The site on UPF0225 protein A3738_04075, a bacterial protein, posed a problem of mixed chemistry. A binder had to accommodate the carboxylates of the target's Asp45 and Asp47, the polar backbone running through His21, Ser22 and Gly23, and the positive charge of Arg24. It also had to cover a helical surface formed by Tyr48, Val50 and His51. All structures and binding effects here are computed estimates that only experiments could confirm.

Target sequence: MNPSCPCGSDCSYEQCCGAIHSGRREAQTAEQLMRSRYSAFVKNDLDYLVHSWHPSHRPNDLKLEETNWIGLKIIETRLGQKDDEEGWVHFVARYKVNGKAEKIVENSHFSRIDGRWVYVEAQSND

Starting nanobody: EVQLVESGGGLVQAGGSLRLSCVASGIISSNSALAWYRQPPGNERDWVATIQGSDTEYADSVKGRFTVSRDNAKNTLYLQMNSLEPEDTATYYCWDRSNNIWGQGTLVTVSS

Backbone model:
């Protein structure tokens, strides 16, 4: 069996996020883009994170810190389908710090640039 | 800012070999993902191969025949194409993933 994709999908990395990372396929939905970015964090692929970030919102001098990611759970999505121009993905990403589990909960905003999905920013809580 | 220029295309007989080059005008990190795509006449652009660091991936249709490589000192991406078939006829483009920049393309025609 091929290795499972870090994003938690029931597909192999090669057939899921890996295909998006290589450019063989493009993310079709905001959720697929979110999963591909999570997998890039796991794989320490800064180049992909730059590629998939809205240029006007991307931090200068983006750097990746070593993080022991252990899982991603998609809670819900709003819009972000094949025909949408914007989408929101609410997720929980879990990681370990000194053997203890921690989590990030975020509602992330995604949009299209020239037809491709990109990450914009974390949405503020109300 | 970064520009990509492909070269090395031309007419070749089936079974032949050709090497394409893609020279970048700016600094490209050794960890950046660079790729080759091709657009057959009247068809959509298809992915061919990607290199990032030492990792390479190939479309099934070209595995074993094509080899992607890079020379960081020359800021150049290469595609070595062996055992060419008429179906390989296309305009070949290089792509810098990080900047989403494409070259202008170089035409490869494989005659039977």

Residues are numbered sequentially along each chain, not by an antibody scheme. In the starting model, the binder's Arg97 in CDR3 formed salt bridges with the target's Asp45 and Asp47, while Trp95 lay against Gly23 and His51. From CDR1, the backbone of Ala33 hydrogen-bonded to Asp47, and from CDR2, Gln52 bonded to Asp45 and Thr50 to Ser22. The framework's Tyr37 and Trp47 met the target's loop at Gly23, with Trp47 also covering Arg24. Each mutant was built from, and compared with, the best design at the time, called the incumbent.

The first mutant had glycine in place of the binder's Asn99, a CDR3 residue with no lasting contact with the target. This variant was predicted to bind more strongly and became the incumbent. Gly99 made no steady contact either, but the binder's Ser98 now rested on the target's Val50, and its Asp96 came near the like-charged Asp47. Glycine allows backbone angles that other residues resist, so it may have let the loop settle against the helix.

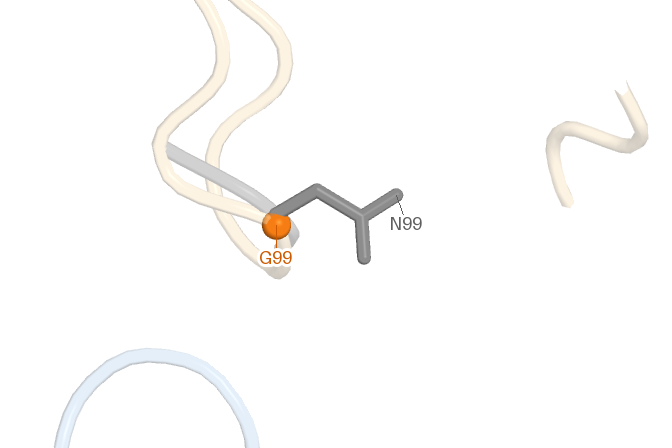
Glycine in place of Asn99, with no target residue near enough to draw; close-ups show the old side chain in gray, the new one in orange and target residues in blue. Each close-up shows one of several predicted models, with close polar atoms joined by dashes; the text goes by what most predictions agree on, which may be fewer bonds.

Aspartate was tried in place of Ala33, whose backbone bonded to the target's Asp47. Engineered into the incumbent, the mutation sharply loosened predicted binding, and no reliable binding geometry emerged. A new carboxylate so close to Asp47 would plausibly be repelled, and there may have been little room for anything larger than a methyl group.

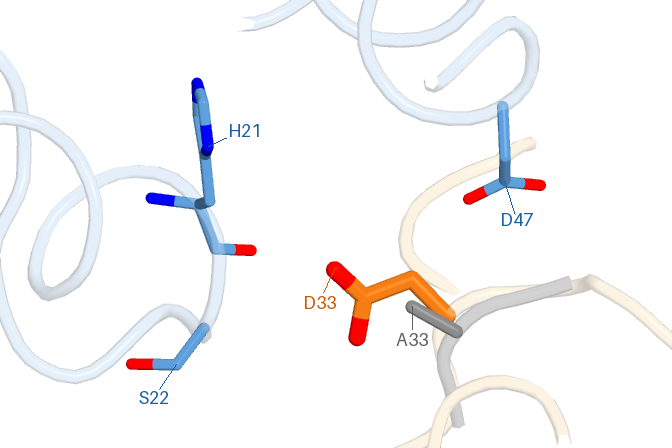
Aspartate in place of Ala33, overlaid on the earlier pose beside the target's His21, Ser22 and Asp47.

One mutant combined tyrosine in place of Ser98 with asparagine in place of Gly99. Ser98 had hydrogen-bonded to the target's Asp47 and lain against both Asp47 and Val50, while Gly99 had no steady partner. The takeaway was that modelled binding deteriorated. Tyr98 kept the packing but not the hydrogen bond. Elsewhere, Arg97 stopped packing against Asp47, and the target's Ser22 lost a hydrogen bond from Trp47 while gaining one from Glu57. Undoing the helpful glycine could account for the decline, so the tyrosine's share was unclear.

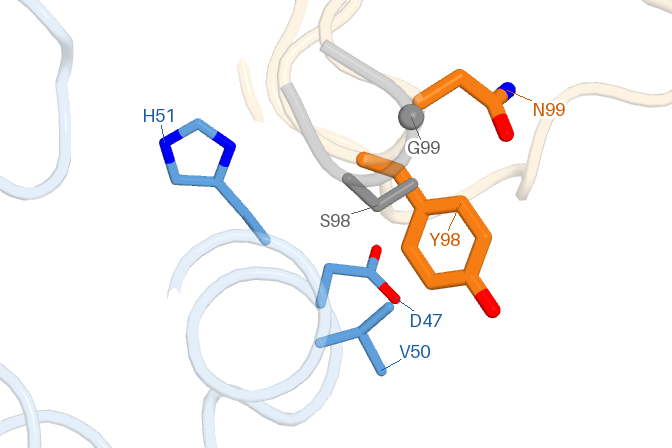
Tyrosine in place of Ser98 and asparagine in place of Gly99, with the target's Asp47, Val50 and His51.

In CDR2, serine went in place of Glu57, which sat near the like charge of the target's Glu14. Computed affinity stayed about level, and the incumbent kept its glutamate. Ser57 only grazed the target's Ser22. Any relief from removing the repulsion was apparently small, as might be expected where water can screen the charges.

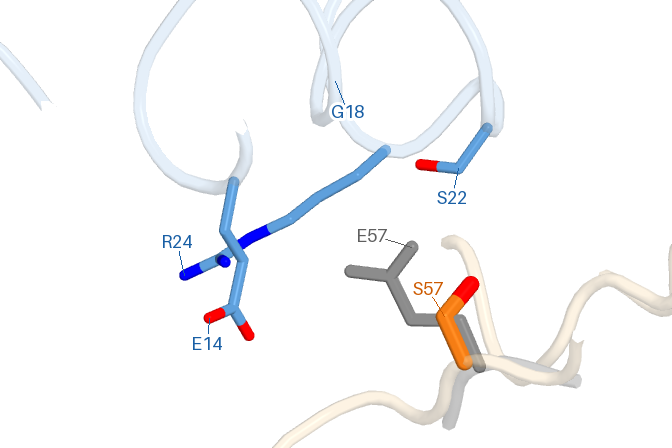
Serine in place of Glu57, with the target's Glu14, Gly18, Ser22 and Arg24.

Alanine was put in place of Ser98, removing the hydroxyl from a residue that bonded to Asp47 and also touched Val50. Predicted binding went up, and the mutation was carried forward. Ala98 kept only the contact with Val50. A methyl group suits a valine neighbor, and the lost hydrogen bond may not have repaid the cost of stripping water from its two partners.

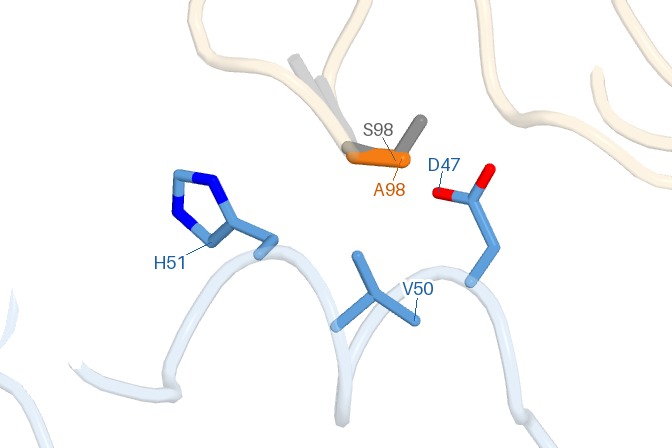
Alanine in place of Ser98, with the target's Asp47, Val50 and His51.

Serine in place of Asn31 was paired with isoleucine in place of Thr50. Asn31, in CDR1, had only brushed the target's Asp47, whereas Thr50 lay against Ser22 and hydrogen-bonded to its backbone. By the prediction, this variant bound more strongly, and it took over as incumbent. Ser31 remained marginal, Ile50 kept the packing without the hydrogen bond, and the binder's Glu57 gained a salt bridge with the target's Arg24. Fuller nonpolar packing and the new ion pair could both have helped, but neither mutation was tested alone.

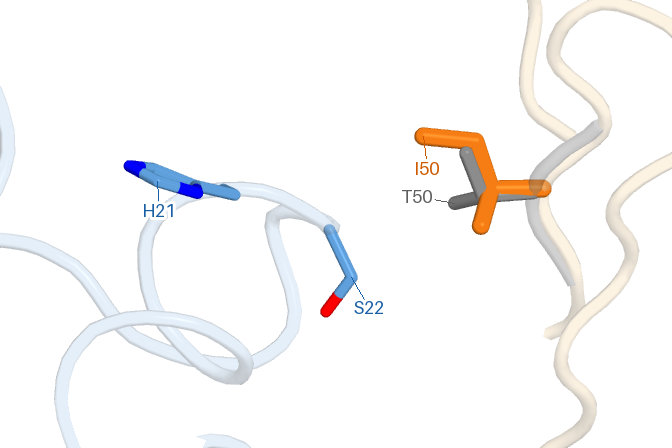
Isoleucine in place of Thr50, with the target's His21 and Ser22.

Arginine then went in place of the binder's Ile50, which rested on Ser22. In the incumbent, this mutation loosened modelled binding. Arg50 still lay against Ser22, so the contacts did not explain the loss. One possibility is that its charge was partly buried without an acidic partner.

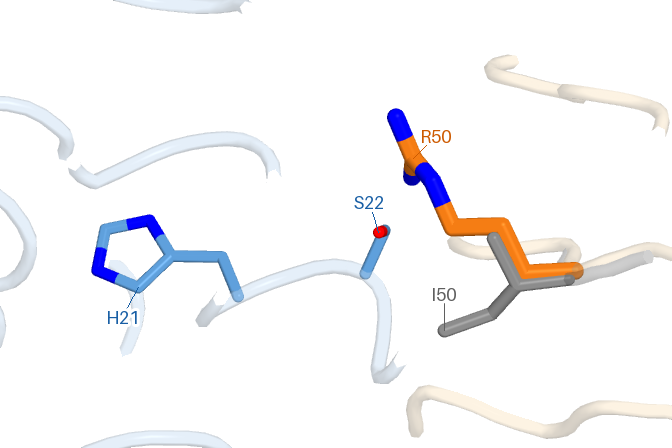
Arginine in place of Ile50, with the target's His21 and Ser22.

Glutamate was tried in place of Gln52, the CDR2 residue hydrogen-bonded to the target's Asp45. Here, predicted binding deteriorated severely, and the nanobody could not be placed with confidence. The two side chains are almost the same shape, which pointed to chemistry as the cause: an amide that can donate a hydrogen bond had become a carboxylate facing another carboxylate.

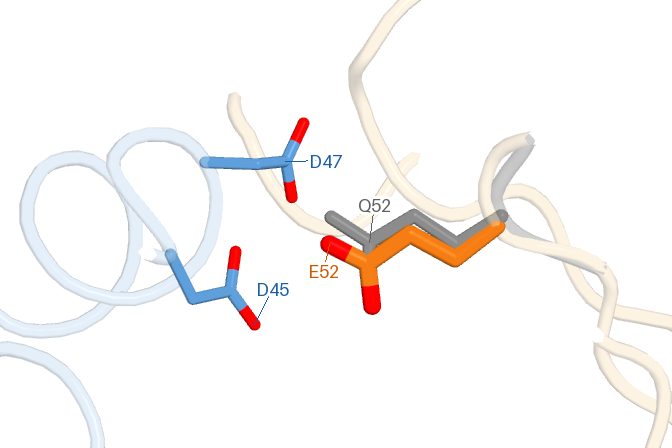
Glutamate in place of Gln52, overlaid on the earlier pose beside the target's Asp45 and Asp47.

Another mutant put arginine in place of Gln52, setting a positive charge where the amide had met Asp45. Its computed affinity fell far below the incumbent's. Arg52 did form a salt bridge with Asp45, so the contact alone gave no account of the drop. The longer side chain may have fitted poorly, or crowded the binder's Arg97, which already paired with that aspartate.

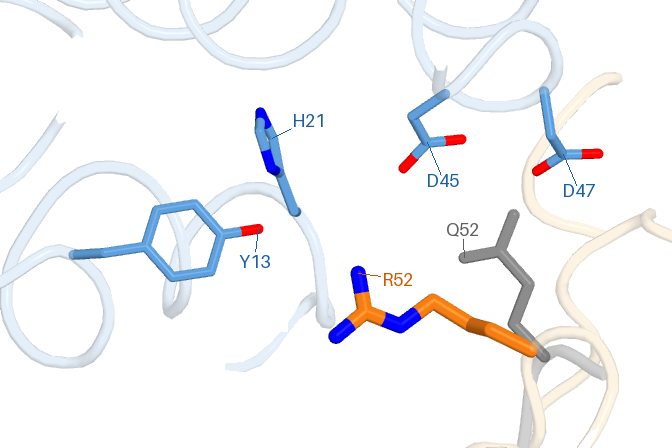
Arginine in place of Gln52, with the target's Tyr13, His21, Asp45 and Asp47.

Methionine in place of Ala33 came together with tyrosine in place of Arg97. Ala33 had its backbone bond to Asp47. Arg97, besides its salt bridges, bonded to the backbone of His21, packed against Asp47, Tyr48 and His51, and bonded to His51 through its own backbone. Predicted binding was far down, with no dependable model of the complex. Losing the arginine's charge and adding bulk at position 33 were both plausible causes, and this mutant could not separate them.

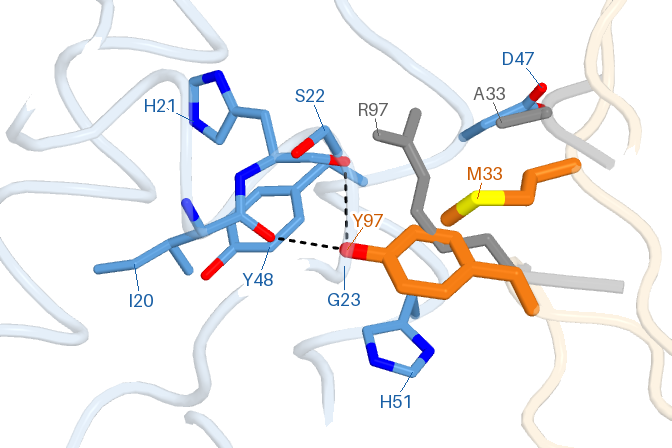
Tyrosine in place of Arg97 and methionine in place of Ala33, with target residues including His21, Asp47, Tyr48 and His51.

Tyrosine was introduced alone in place of Ala98, whose methyl group touched the target's Val50. This variant was expected to bind much less strongly, and its placement on the target was uncertain. The ring was probably hard to fit against the helix. Tyr98 had found a pose in the earlier, milder case with Asn99, so the cost seemed to depend on the rest of the binder.

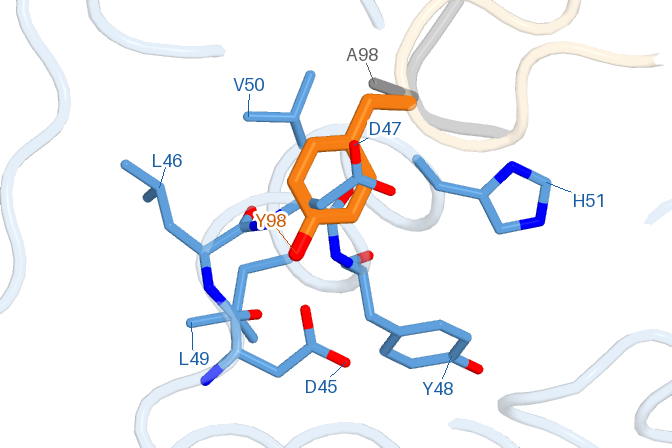
Tyrosine in place of Ala98, overlaid on the earlier pose beside the target's residues from Asp45 to His51.

In CDR1, threonine went in place of Ser32, which made only glancing contact with Asp47. The mutation roughly preserved predicted binding and was not adopted. Thr32 touched Asp47 just as lightly, suggesting that the extra methyl group met neither an obstacle nor a useful partner.

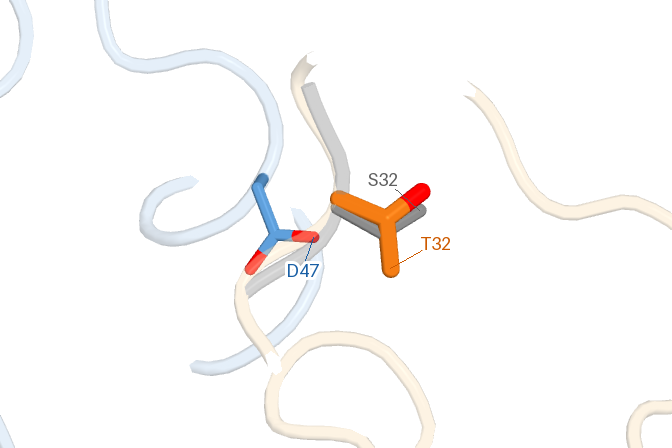
Threonine in place of Ser32, with the target's Asp47.

Valine was put in place of Arg97, the residue that linked the target's two aspartates with His21, Tyr48 and His51. The upshot was a steep deterioration in computed binding, and no trustworthy pose was found. A short hydrocarbon side chain can neither pair with carboxylates nor span that distance. As a single mutation, it showed how heavily the modelled interface relied on the arginine.

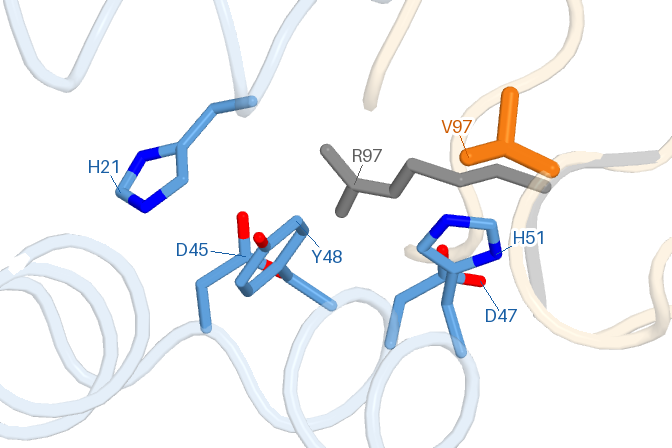
Valine in place of Arg97, overlaid on the earlier pose beside the target's His21, Asp45, Asp47, Tyr48 and His51.

Tyrosine was tried in place of Gln52, the hydrogen-bond partner of Asp45. Predicted affinity fell a long way relative to the incumbent, and Tyr52 held no lasting contact with the target. Its rigid ring probably could not put the hydroxyl where the amide had been. With acidic, basic and aromatic replacements all faring badly, the position appeared to need both glutamine's reach and its neutral donor group.

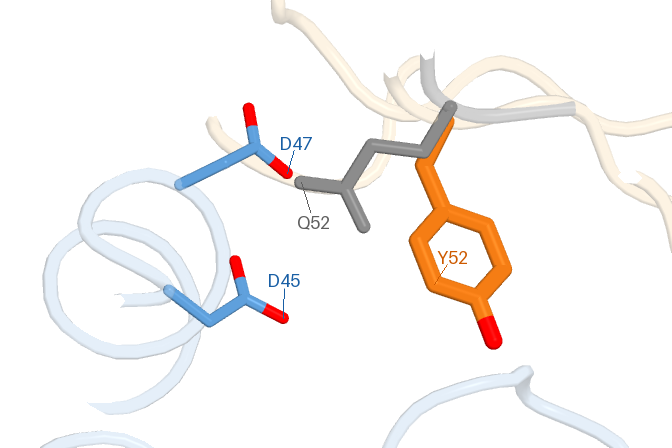
Tyrosine in place of Gln52, with the target's Asp45 and Asp47.

A CDR1 mutant carried histidine in place of Ser32 and asparagine in place of Ala33. The serine had skimmed Asp47, and the alanine's backbone had bonded to it. Modelled binding went sharply down, and the complex had no well-defined arrangement. Either mutation could have been responsible, though every mutant that enlarged residue 33 lost its pose, consistent with limited space there.

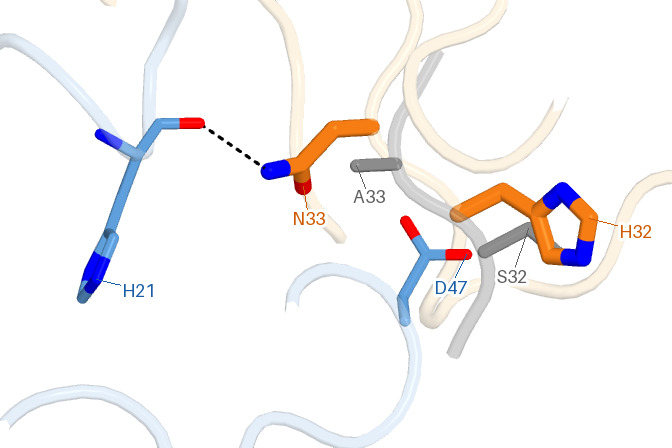
Histidine in place of Ser32 and asparagine in place of Ala33, with the target's His21 and Asp47.

Two charge-preserving mutations were combined: aspartate in place of Glu57, which paired with Arg24, and lysine in place of Arg97, which paired with Asp45 and Asp47. The variant was predicted to bind far less strongly. Asp57 kept its salt bridge, and Lys97 kept the arginine's contacts except for the salt bridge to Asp47. Gln52 lost its bond to Asp45, while Ala98 came against Asp47 and Asp96 no longer sat close to it. Lysine's compact ammonium group probably could not serve both aspartates as the broad guanidinium had, although a cost from Asp57 could not be excluded.

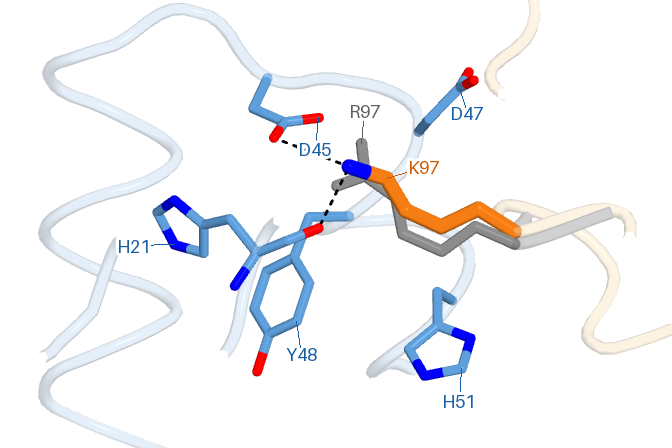
Lysine in place of Arg97, with the target's His21, Asp45, Asp47, Tyr48 and His51.

Threonine in place of Ser31 was joined by histidine in place of Ala98. Ser31 had lightly touched Asp47, and Ala98 had rested on Val50. Engineered into the incumbent, the pair greatly loosened predicted binding. Thr31 stayed marginal, His98 hydrogen-bonded to Asp47 and lay against both it and Val50, and the binder's Asp96 was no longer close to Asp47. These contacts looked favorable and did not explain the result. A ring at position 98 may again have been awkward, but the histidine was not tested alone.

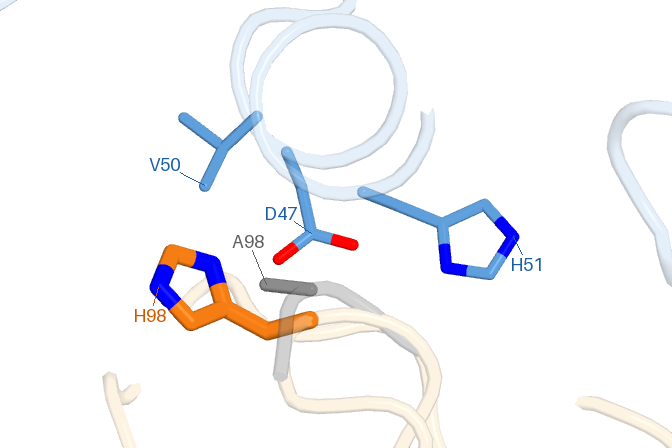
Histidine in place of Ala98, with the target's Asp47, Val50 and His51.

The best design overall carried serine in place of Asn31, isoleucine in place of Thr50, alanine in place of Ser98 and glycine in place of Asn99. It was predicted to bind far better than the starting nanobody, with a confidently modelled interface.

Final nanobody: EVQLVESGGGLVQAGGSLRLSCVASGIISSSSALAWYRQPPGNERDWVAIIQGSDTEYADSVKGRFTVSRDNAKNTLYLQMNSLEPEDTATYYCWDRAGNIWGQGTLVTVSS

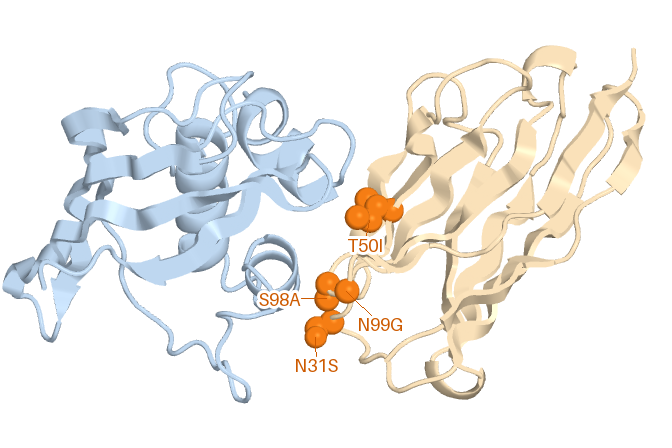
The final complex, with the target in pale blue, the binder in pale orange and side chains that differ from the start as orange spheres.

The predictions favored a binder built around Arg97, pairing with both of the target's aspartates, and Gln52, offering a neutral hydrogen bond to Asp45. They favored alanine at position 33, with its backbone bonded to Asp47, another alanine at 98 against Val50, and a flexible glycine at 99. Isoleucine at binder position 50 suited Ser22 better than arginine did. The binder's Tyr37, Trp47 and Trp95 covered the loop around Gly23, and its Asn100 lay against the target's His51 and Arg116, though none of these was varied. Positions 32 and 57 tolerated a small polar substitution, the latter before it had paired with Arg24.

The changes to avoid, by the same predictions, were new acids at 33 or 52, larger residues at 33, rings at 52 or 98, and replacement of Arg97. An added salt bridge or hydrogen bond did not ensure better computed binding, and side-chain fit seemed to matter as much as charge.